Student: What is the target, and where does the binder sit?

Tutor: It is a PilZ domain-containing protein from Nitrospirota, possibly just one domain of it. The binder, a nanobody, sits against several strands and a nearby loop.

Student: Here is the target sequence: MNLVPKRECSLVTSSEKRAFKRINANIDARFFYGNIFYSGTVLNISEKGMFINTKRFLPSDSMFVIIIREGNALLKVIAKVRRYSVDSGSFYGMGVELLSPSADYVKFINRLKIGV

And the starting nanobody: QVQLVESGGGLVQAGGSLRLSCAASGITVSNIDMAWYRQDPGKQRALVARIHTDGEIDYDDSVKGRFTISRDNAKNTVHLQMNSLKPEDTAVYYCNADLLPTFKEYWGQGTQVTVSS

Here is the predicted structure of the unmutated complex.
């Protein structure tokens, strides 16, 4: 099914209800769940959420760690799976909510907003 | 010190087979993502096959059913069995190790595969 990352329409809000605008991205990511590291690509990102393109299905409401790289630094955030996306009948990725993202993560998002 | 050493490349007739090997030292192949990439002249390296630590395998569509990636943990080695080779498979093949949480990647020196018609 060609769904935007948000098939649960009751969970999709207007841009005003989403407190933070999503930025288009192509950021290599790693995530840690069940004692195993996985890889994925962040396709959009904000202060409070991400969409991760990956072949690895995690259970809904699972909490896990995401690692992204900025320069020489690694940014770690705790995330929770909130929704899935399917493209042409195949799992495409996950929309996740970020839990208590660090000041460094927020600074990173601000740099992305201004293109630096 | 991490080192990846490829072997098994060479010249083979179309329809033939080759088995590439990647011997690893300084890392344990069972704990990381291991992959084979190919490089055509003037192009970026492209994924051919990847084997994840949990055993999940990804193949490029052009090689599905013809190539098989496998891991031999006892020998700390990864293999690419290449069957039904076509001239289009001619390239330099590279072994890749991705340490995952650190984004650190290692590459071998590459091995030439040449498929004649």
């Amino acid at each position: 099914m060609n769904l935007v990352p948000k098939r649960e329409c009751s969970l999709v809000t207007s841009s005003e209800k989403r407190a933070f605008k999503r930025i288009n991205a192509n950021i290599d990511a790693r995530f840690f769940y069940g004692n195993i590291f996985y890889s994925g690509t962040v396709l959009n990102i904000s202060e409070k959420g991400m969409f991760i393109n990956t072949k690895r299905f995690l259970p809904s409401d699972s909490m896990f760690v995401i690692i992204i790289r900025e320069g020489n630094a690694l940014l770690k955030v705790i995330a929770k799976v909130r929704r899935y996306s399917v493209d042409s009948g195949s799992f495409y990725g996950m929309g996740v909510e970020l839990l208590s993202p660090s000041a460094d993560y927020v600074k990173f998002i601000n740099r992305l907003k201004i293109g630096v | 010190q991490v080192q990846l050493v490829e072997s098994g490349g060479g010249l083979v007739q179309a329809g033939g087979s080759l088995r590439l090997s990647c011997a690893a030292s300084g890392i344990t192949v069972s704990n990381i993502d291991m992959a084979w990439y190919r490089q055509d002249p003037g192009k970026q390296r492209a994924l051919v096959a990847r084997i994840h630590t949990d055993g999940e395998i990804d193949y490029d569509d052009s090689v599905k059913g013809r190539f098989t990636i496998s891991r031999d943990n006892a020998k700390n080695t990864v293999h690419l069995q290449m069957n039904s080779l076509k001239p289009e498979d001619t390239a330099v093949y590279y072994c890749n190790a991705d340490l995952l949480p650190t984004f650190k990647e290692y590459w071998g020196q590459g091995t030439q595969v040449t498929v004649s018609s």

Tutor: Numbering runs sequentially along each chain, without an antibody scheme. Every structure and every effect on binding here is a computer prediction, not a measurement.

Student: The first trial makes T28S, D54G and I57T in the nanobody. T28 in CDR1 and I57 in CDR2 have no lasting contact, while CDR2's D54 grazes target I36, Y38 and R56.

Tutor: Predicted binding is improved, and this becomes the running best. S28 stays clear of the target, G54 grazes its Y38 and T57 its K55. Binder D33 gains a hydrogen bond to target S39, and binder H52 now rests against K55. Glycine may let CDR2 settle differently, but no mutation can be credited alone.

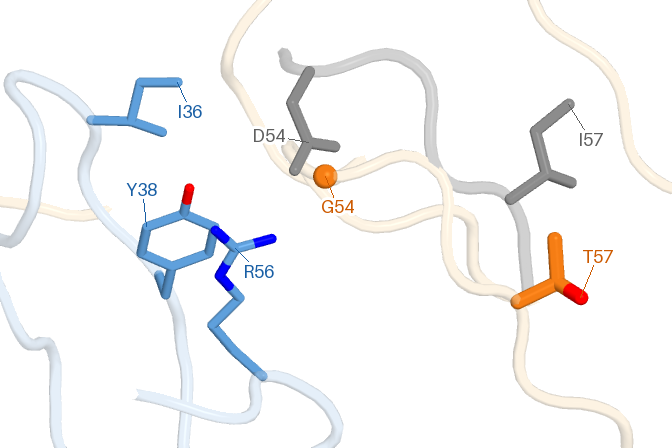
D54G and I57T near target I36, Y38 and R56, with old side chains gray, new ones orange and target residues blue. Dashes in these pictures mark polar contacts in a single prediction; the description keeps to bonds found in a majority of the models.

Student: What about D58L? This CDR2 aspartate lies against target K55 and forms a salt bridge with it.

Tutor: It is predicted to diminish binding sharply, and no reliable pose emerges. Leucine cannot pair with lysine's charge, so losing a short acidic side chain is a plausible cause.

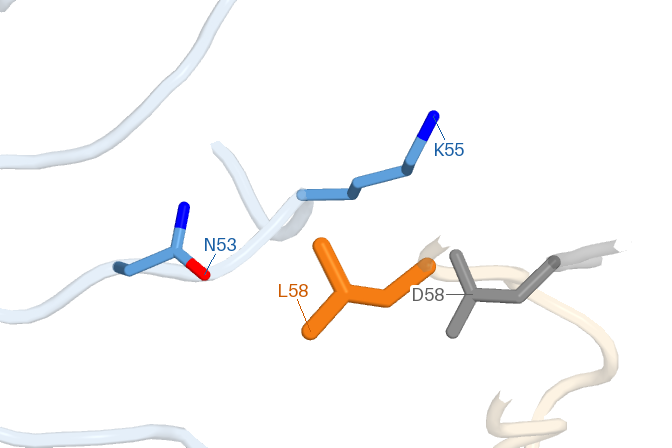
D58L with target N53 and K55.

Student: Next come H52F and L99S. Binder H52 hydrogen-bonds to target S39 and leans on K55; L99, in CDR3, has no steady partner.

Tutor: The pair is predicted to boost binding and is carried forward. F52 gives up the hydrogen bond but stays against K55, whose long carbon stem may suit an aromatic ring. The backbone of S99 hydrogen-bonds to target R30, while binder F103 loses touch with target A29. Either mutation could be responsible.

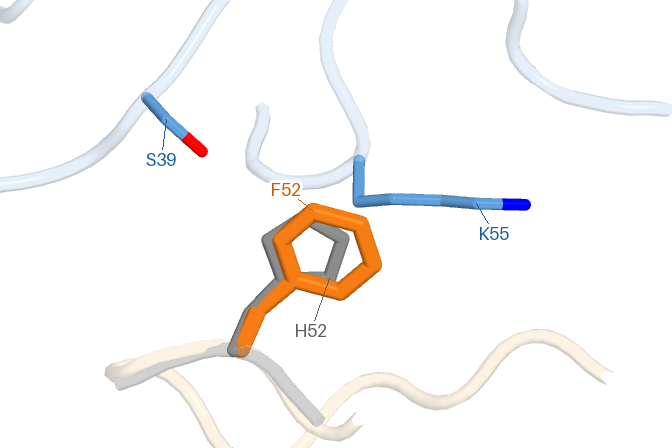
H52F beside target S39 and K55.

Student: Then F52Y with D98L? F52 rests on target K55, and CDR3's D98 makes a salt bridge with target R30.

Tutor: Predicted binding is greatly reduced, with no dependable placement. Leucine forfeits the charge pairing with R30, which seems the likelier cost, though tyrosine's added hydroxyl might also fit poorly.

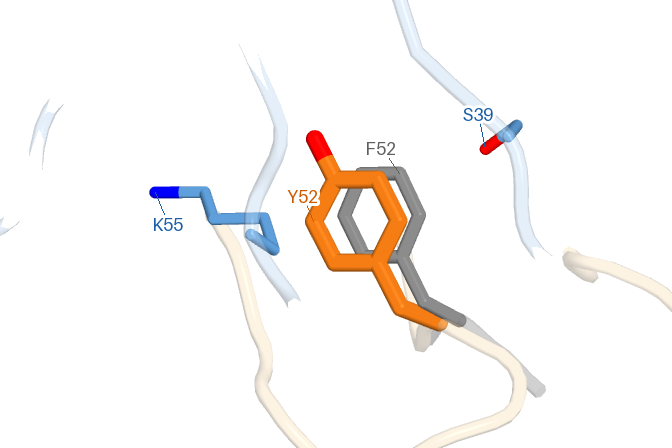
F52Y, overlaid on the earlier design's pose, with target S39 and K55.

Student: And D58V with L100N? D58 pairs with target K55. In CDR3, L100 lies against target R30, F37, Y38 and S39, and its backbone hydrogen-bonds to R30.

Tutor: Together they are predicted to diminish binding severely, leaving the pose uncertain. Valine removes the acid, and polar asparagine probably suits that partly aromatic surface less than leucine does. Their shares can't be separated.

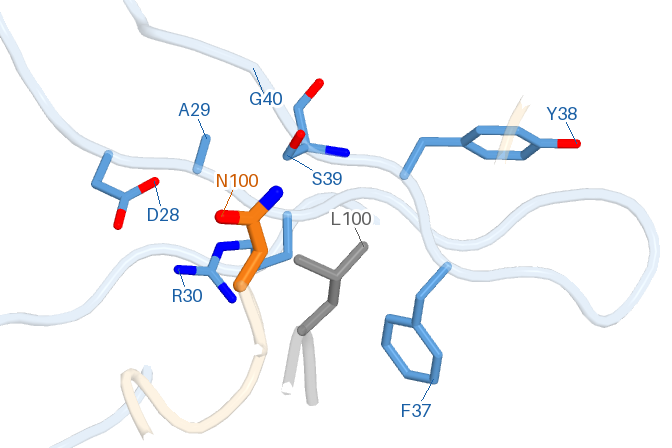
L100N, overlaid on the earlier pose, among target D28, A29, R30 and F37 to G40.

Student: How does V29I do? This CDR1 valine has no regular contact with the target.

Tutor: Predicted binding is reduced. I29 makes no steady contact either, and binder N31 actually gains packing and a hydrogen bond with target F37. The contacts don't explain the loss.

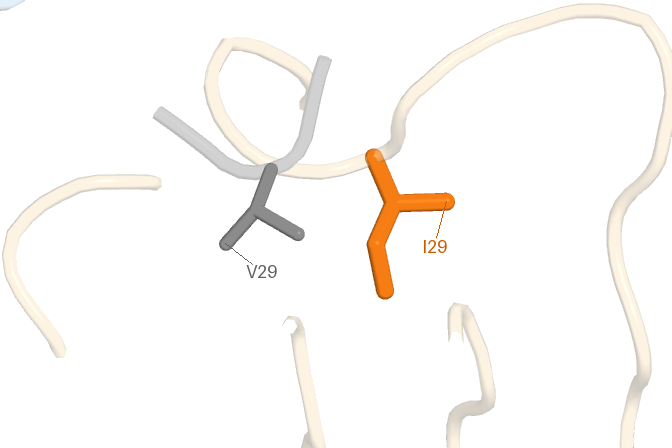
V29I, with no target residue close enough to draw.

Student: Now S30R and F103H. CDR1's S30 only brushes target I36, while CDR3's F103 nestles among target D28, R30, I67, I68, R69 and L74.

Tutor: Predicted binding is much reduced, and the complex has no clear arrangement. Histidine is smaller and more polar than phenylalanine, so it may fill that partly hydrophobic patch poorly. The bulky arginine could contribute too.

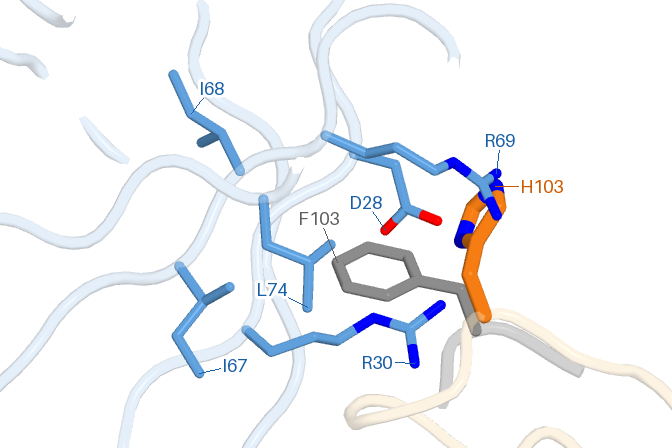
F103H, overlaid on the earlier pose, amid target D28, R30, I67, I68, R69 and L74.

Student: What of I32S, at another CDR1 position without a lasting contact?

Tutor: This mutation is predicted to boost binding and joins the running best. S32 has no steady partner either, so any effect is presumably indirect, perhaps through the loop's shape.

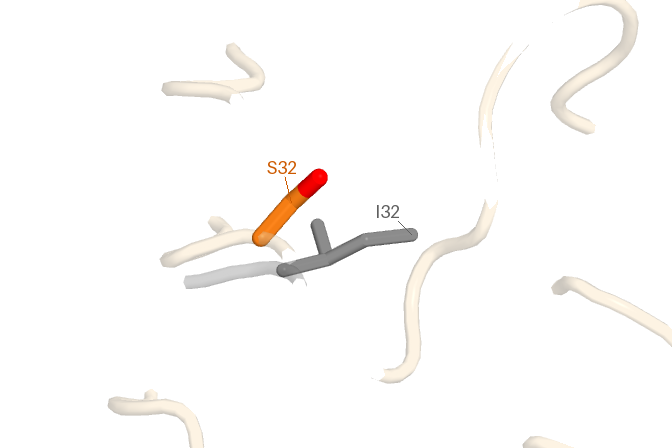
I32S, with no target residue near enough to show.

Student: And L100I? The leucine covers target R30, F37, Y38 and S39, with that backbone hydrogen bond to R30.

Tutor: It is predicted to diminish binding. Isoleucine keeps the hydrogen bond and most of the packing but no longer reaches S39. Binder D98 also ceases to sit near target D28, a like charge, yet that doesn't compensate. Leucine's shape seems to matter, beyond its being hydrophobic.

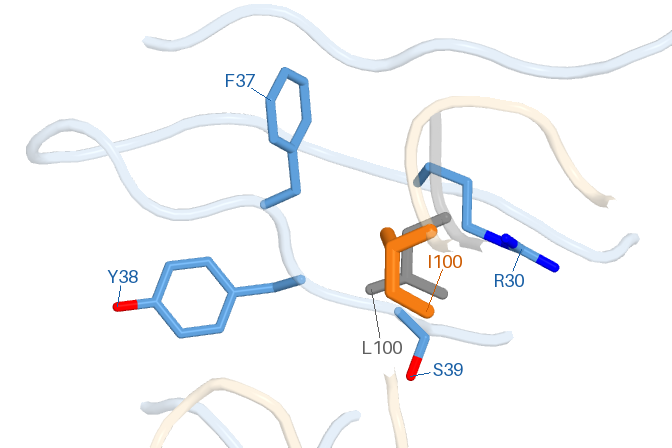
L100I against target R30, F37, Y38 and S39.

Student: The next trial combines G54L, D58N and P101I. In the running best, G54's backbone hydrogen-bonds to target R56, D58 just grazes K55, and CDR3's P101 sits on F37.

Tutor: Predicted binding is heavily reduced, and no convincing pose remains. Replacing glycine and proline can reshape both loops, and asparagine removes a charge near K55. Any of these could be the cause.

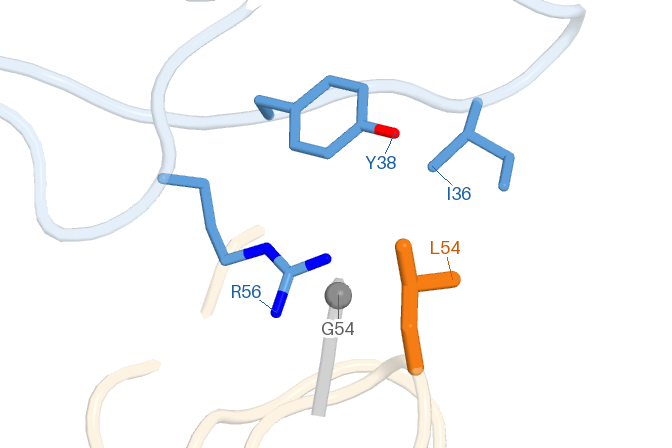
G54L near target I36, Y38 and R56.

Student: What about E56D, T57I and S99D? CDR2's E56 lies along target K55 and forms a salt bridge with target R56. T57 has no steady contact, and S99 skims R30.

Tutor: Predicted binding is essentially unchanged, so the running best stands. D56 keeps both interactions, while I57 and D99 have no regular partners. A shorter acid apparently serves at 56, unless the mutations offset one another.

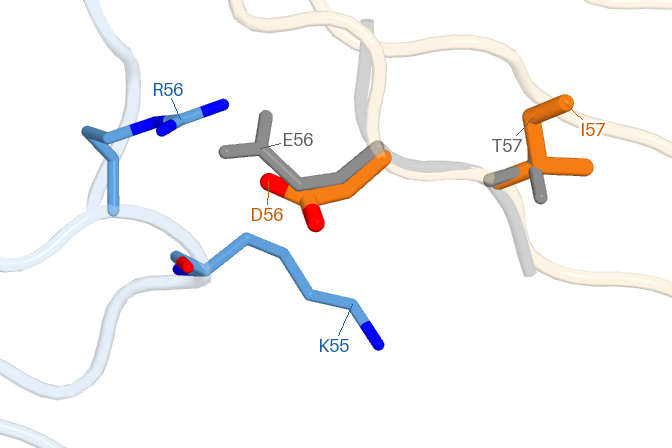
E56D and T57I beside target K55 and R56.

Student: And P101A alone, where proline rests on target F37?

Tutor: Predicted binding is reduced. Alanine still touches F37, but it offers less surface and lacks the ring that restrains the backbone. Either property may be why proline is favored.

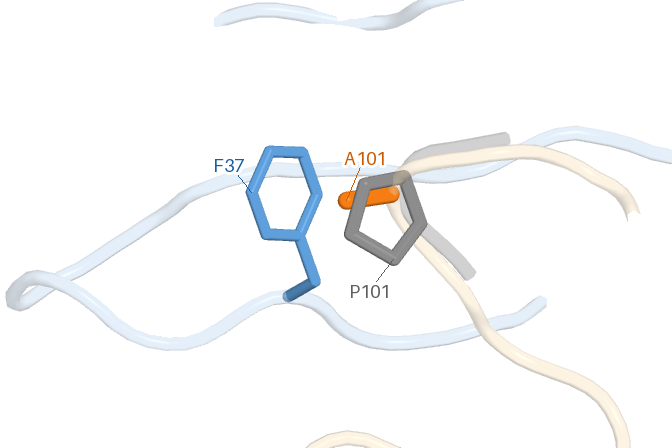
P101A against target F37.

Student: Then F52D, D58Q and T102Q? F52 leans on target K55, D58 brushes it, and CDR3's T102 brushes target R69.

Tutor: The set is predicted to diminish binding substantially. D52 only grazes target R56, and neither glutamine has a steady contact. Binder E56 loses its hold on K55 and R56, and binder D33 its hydrogen bond to S39, although binder N31 gains packing on F37. CDR2 seems to come loose, possibly for want of the ring at 52 or the acid at 58.

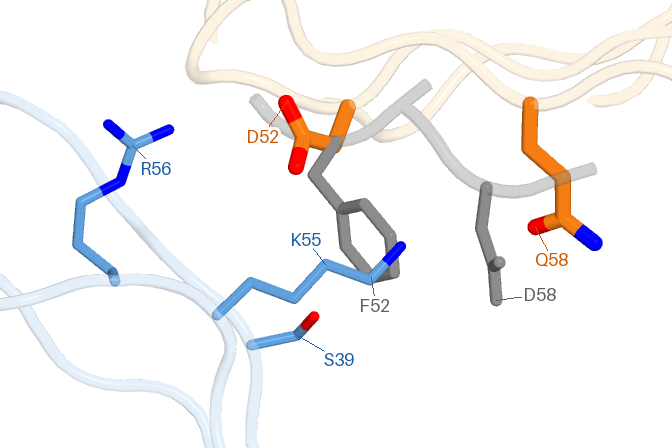
F52D and D58Q with target S39, K55 and R56.

Student: How about D58E, S99G and F103R? D58 and S99 lightly touch target K55 and R30, respectively. F103 contacts target D28, A29, R30, I67, I68, R69 and L74, and its backbone hydrogen-bonds to R69.

Tutor: Predicted binding is steeply reduced, without a trustworthy pose. Arginine at 103 would bring positive charge between target arginines and hydrophobic side chains, a likely mismatch. Glycine may loosen CDR3, and we can't tell whether glutamate would be tolerated at 58 by itself.

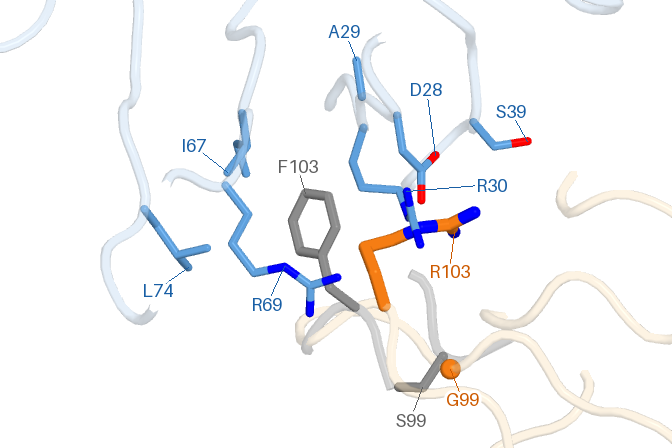
F103R and S99G, overlaid on the earlier pose, with target D28, A29, R30, S39, I67, R69 and L74.

Student: And F52L with F103A? One ring lies on target K55, the other in the patch around I67 and L74.

Tutor: This pair is predicted to diminish binding greatly, and the placement becomes uncertain. Alanine would leave the patch largely empty, and leucine lacks a flat face for K55. A need for the ring at 103 fits the histidine and arginine trials, though each changed other positions too.

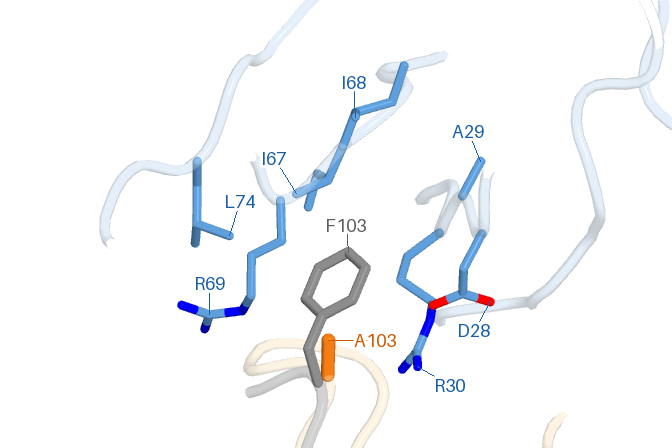
F103A among target D28, A29, R30, I67, I68, R69 and L74.

Student: Now N31F, G54N and P101S. CDR1's N31 skims target F37, P101 rests on it, and G54's backbone hydrogen-bonds to target R56.

Tutor: Predicted binding is strongly reduced, with no settled pose. Serine gives up proline's rigidity and nonpolar surface, in line with the alanine result. Added bulk at 31 or the loss of glycine may also hurt.

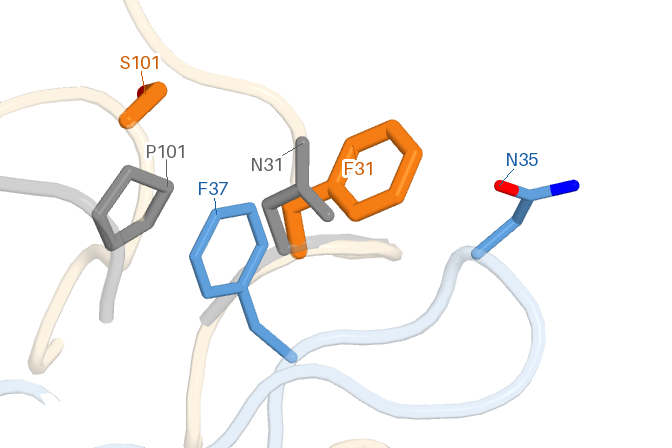
P101S and N31F, overlaid on the earlier pose, near target N35 and F37.

Student: What does E56S do? The glutamate lies along target K55 and pairs with target R56.

Tutor: It is predicted to diminish binding. Serine still touches K55, but the salt bridge is gone. Since the aspartate variant kept that bridge and held level, negative charge looks like the useful feature.

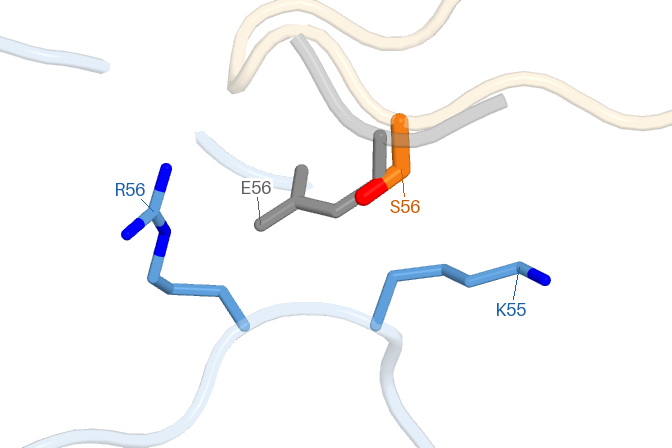
E56S beside target K55 and R56.

Student: Which design comes out best overall?

Tutor: The one carrying T28S, I32S, H52F, D54G, I57T and L99S. Its predicted binding is greatly improved over the start, and its interface is modelled with confidence.

Its sequence is: QVQLVESGGGLVQAGGSLRLSCAASGISVSNSDMAWYRQDPGKQRALVARIFTGGETDYDDSVKGRFTISRDNAKNTVHLQMNSLKPEDTAVYYCNADSLPTFKEYWGQGTQVTVSS

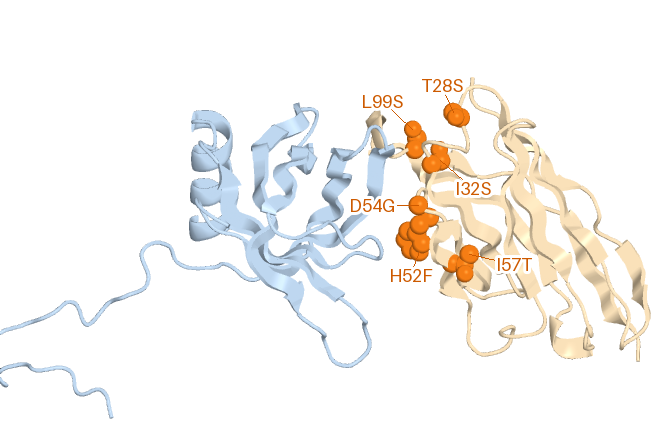
The final complex, with the target pale blue, the binder pale orange and side chains that differ from the start as orange spheres.

Student: So what does this target want from a binder?

Tutor: In CDR3, the predictions favor phenylalanine at 103 for the patch around target I67 and L74, leucine at 100 across R30 and F37 to S39, and proline at 101 on F37. D98 supplies an acid for target R30. The evidence for 98 and 103 comes only from combined mutations.

In CDR2, they favor an acid at 56 for target R56 and aspartate at 58 near K55, even though that contact is faint in the best design. F52 rests on K55 and G54 bonds to R56 through its backbone, though neither is tested alone. Binder D33 and T53 add hydrogen bonds to target S39 and the backbone of F37. Away from the target, serine is preferred to isoleucine at 32, and valine to isoleucine at 29.

The predictions argue against removing the acids that face the target's basic residues, putting small or polar side chains at 103, or replacing L100 or P101, even with other nonpolar residues.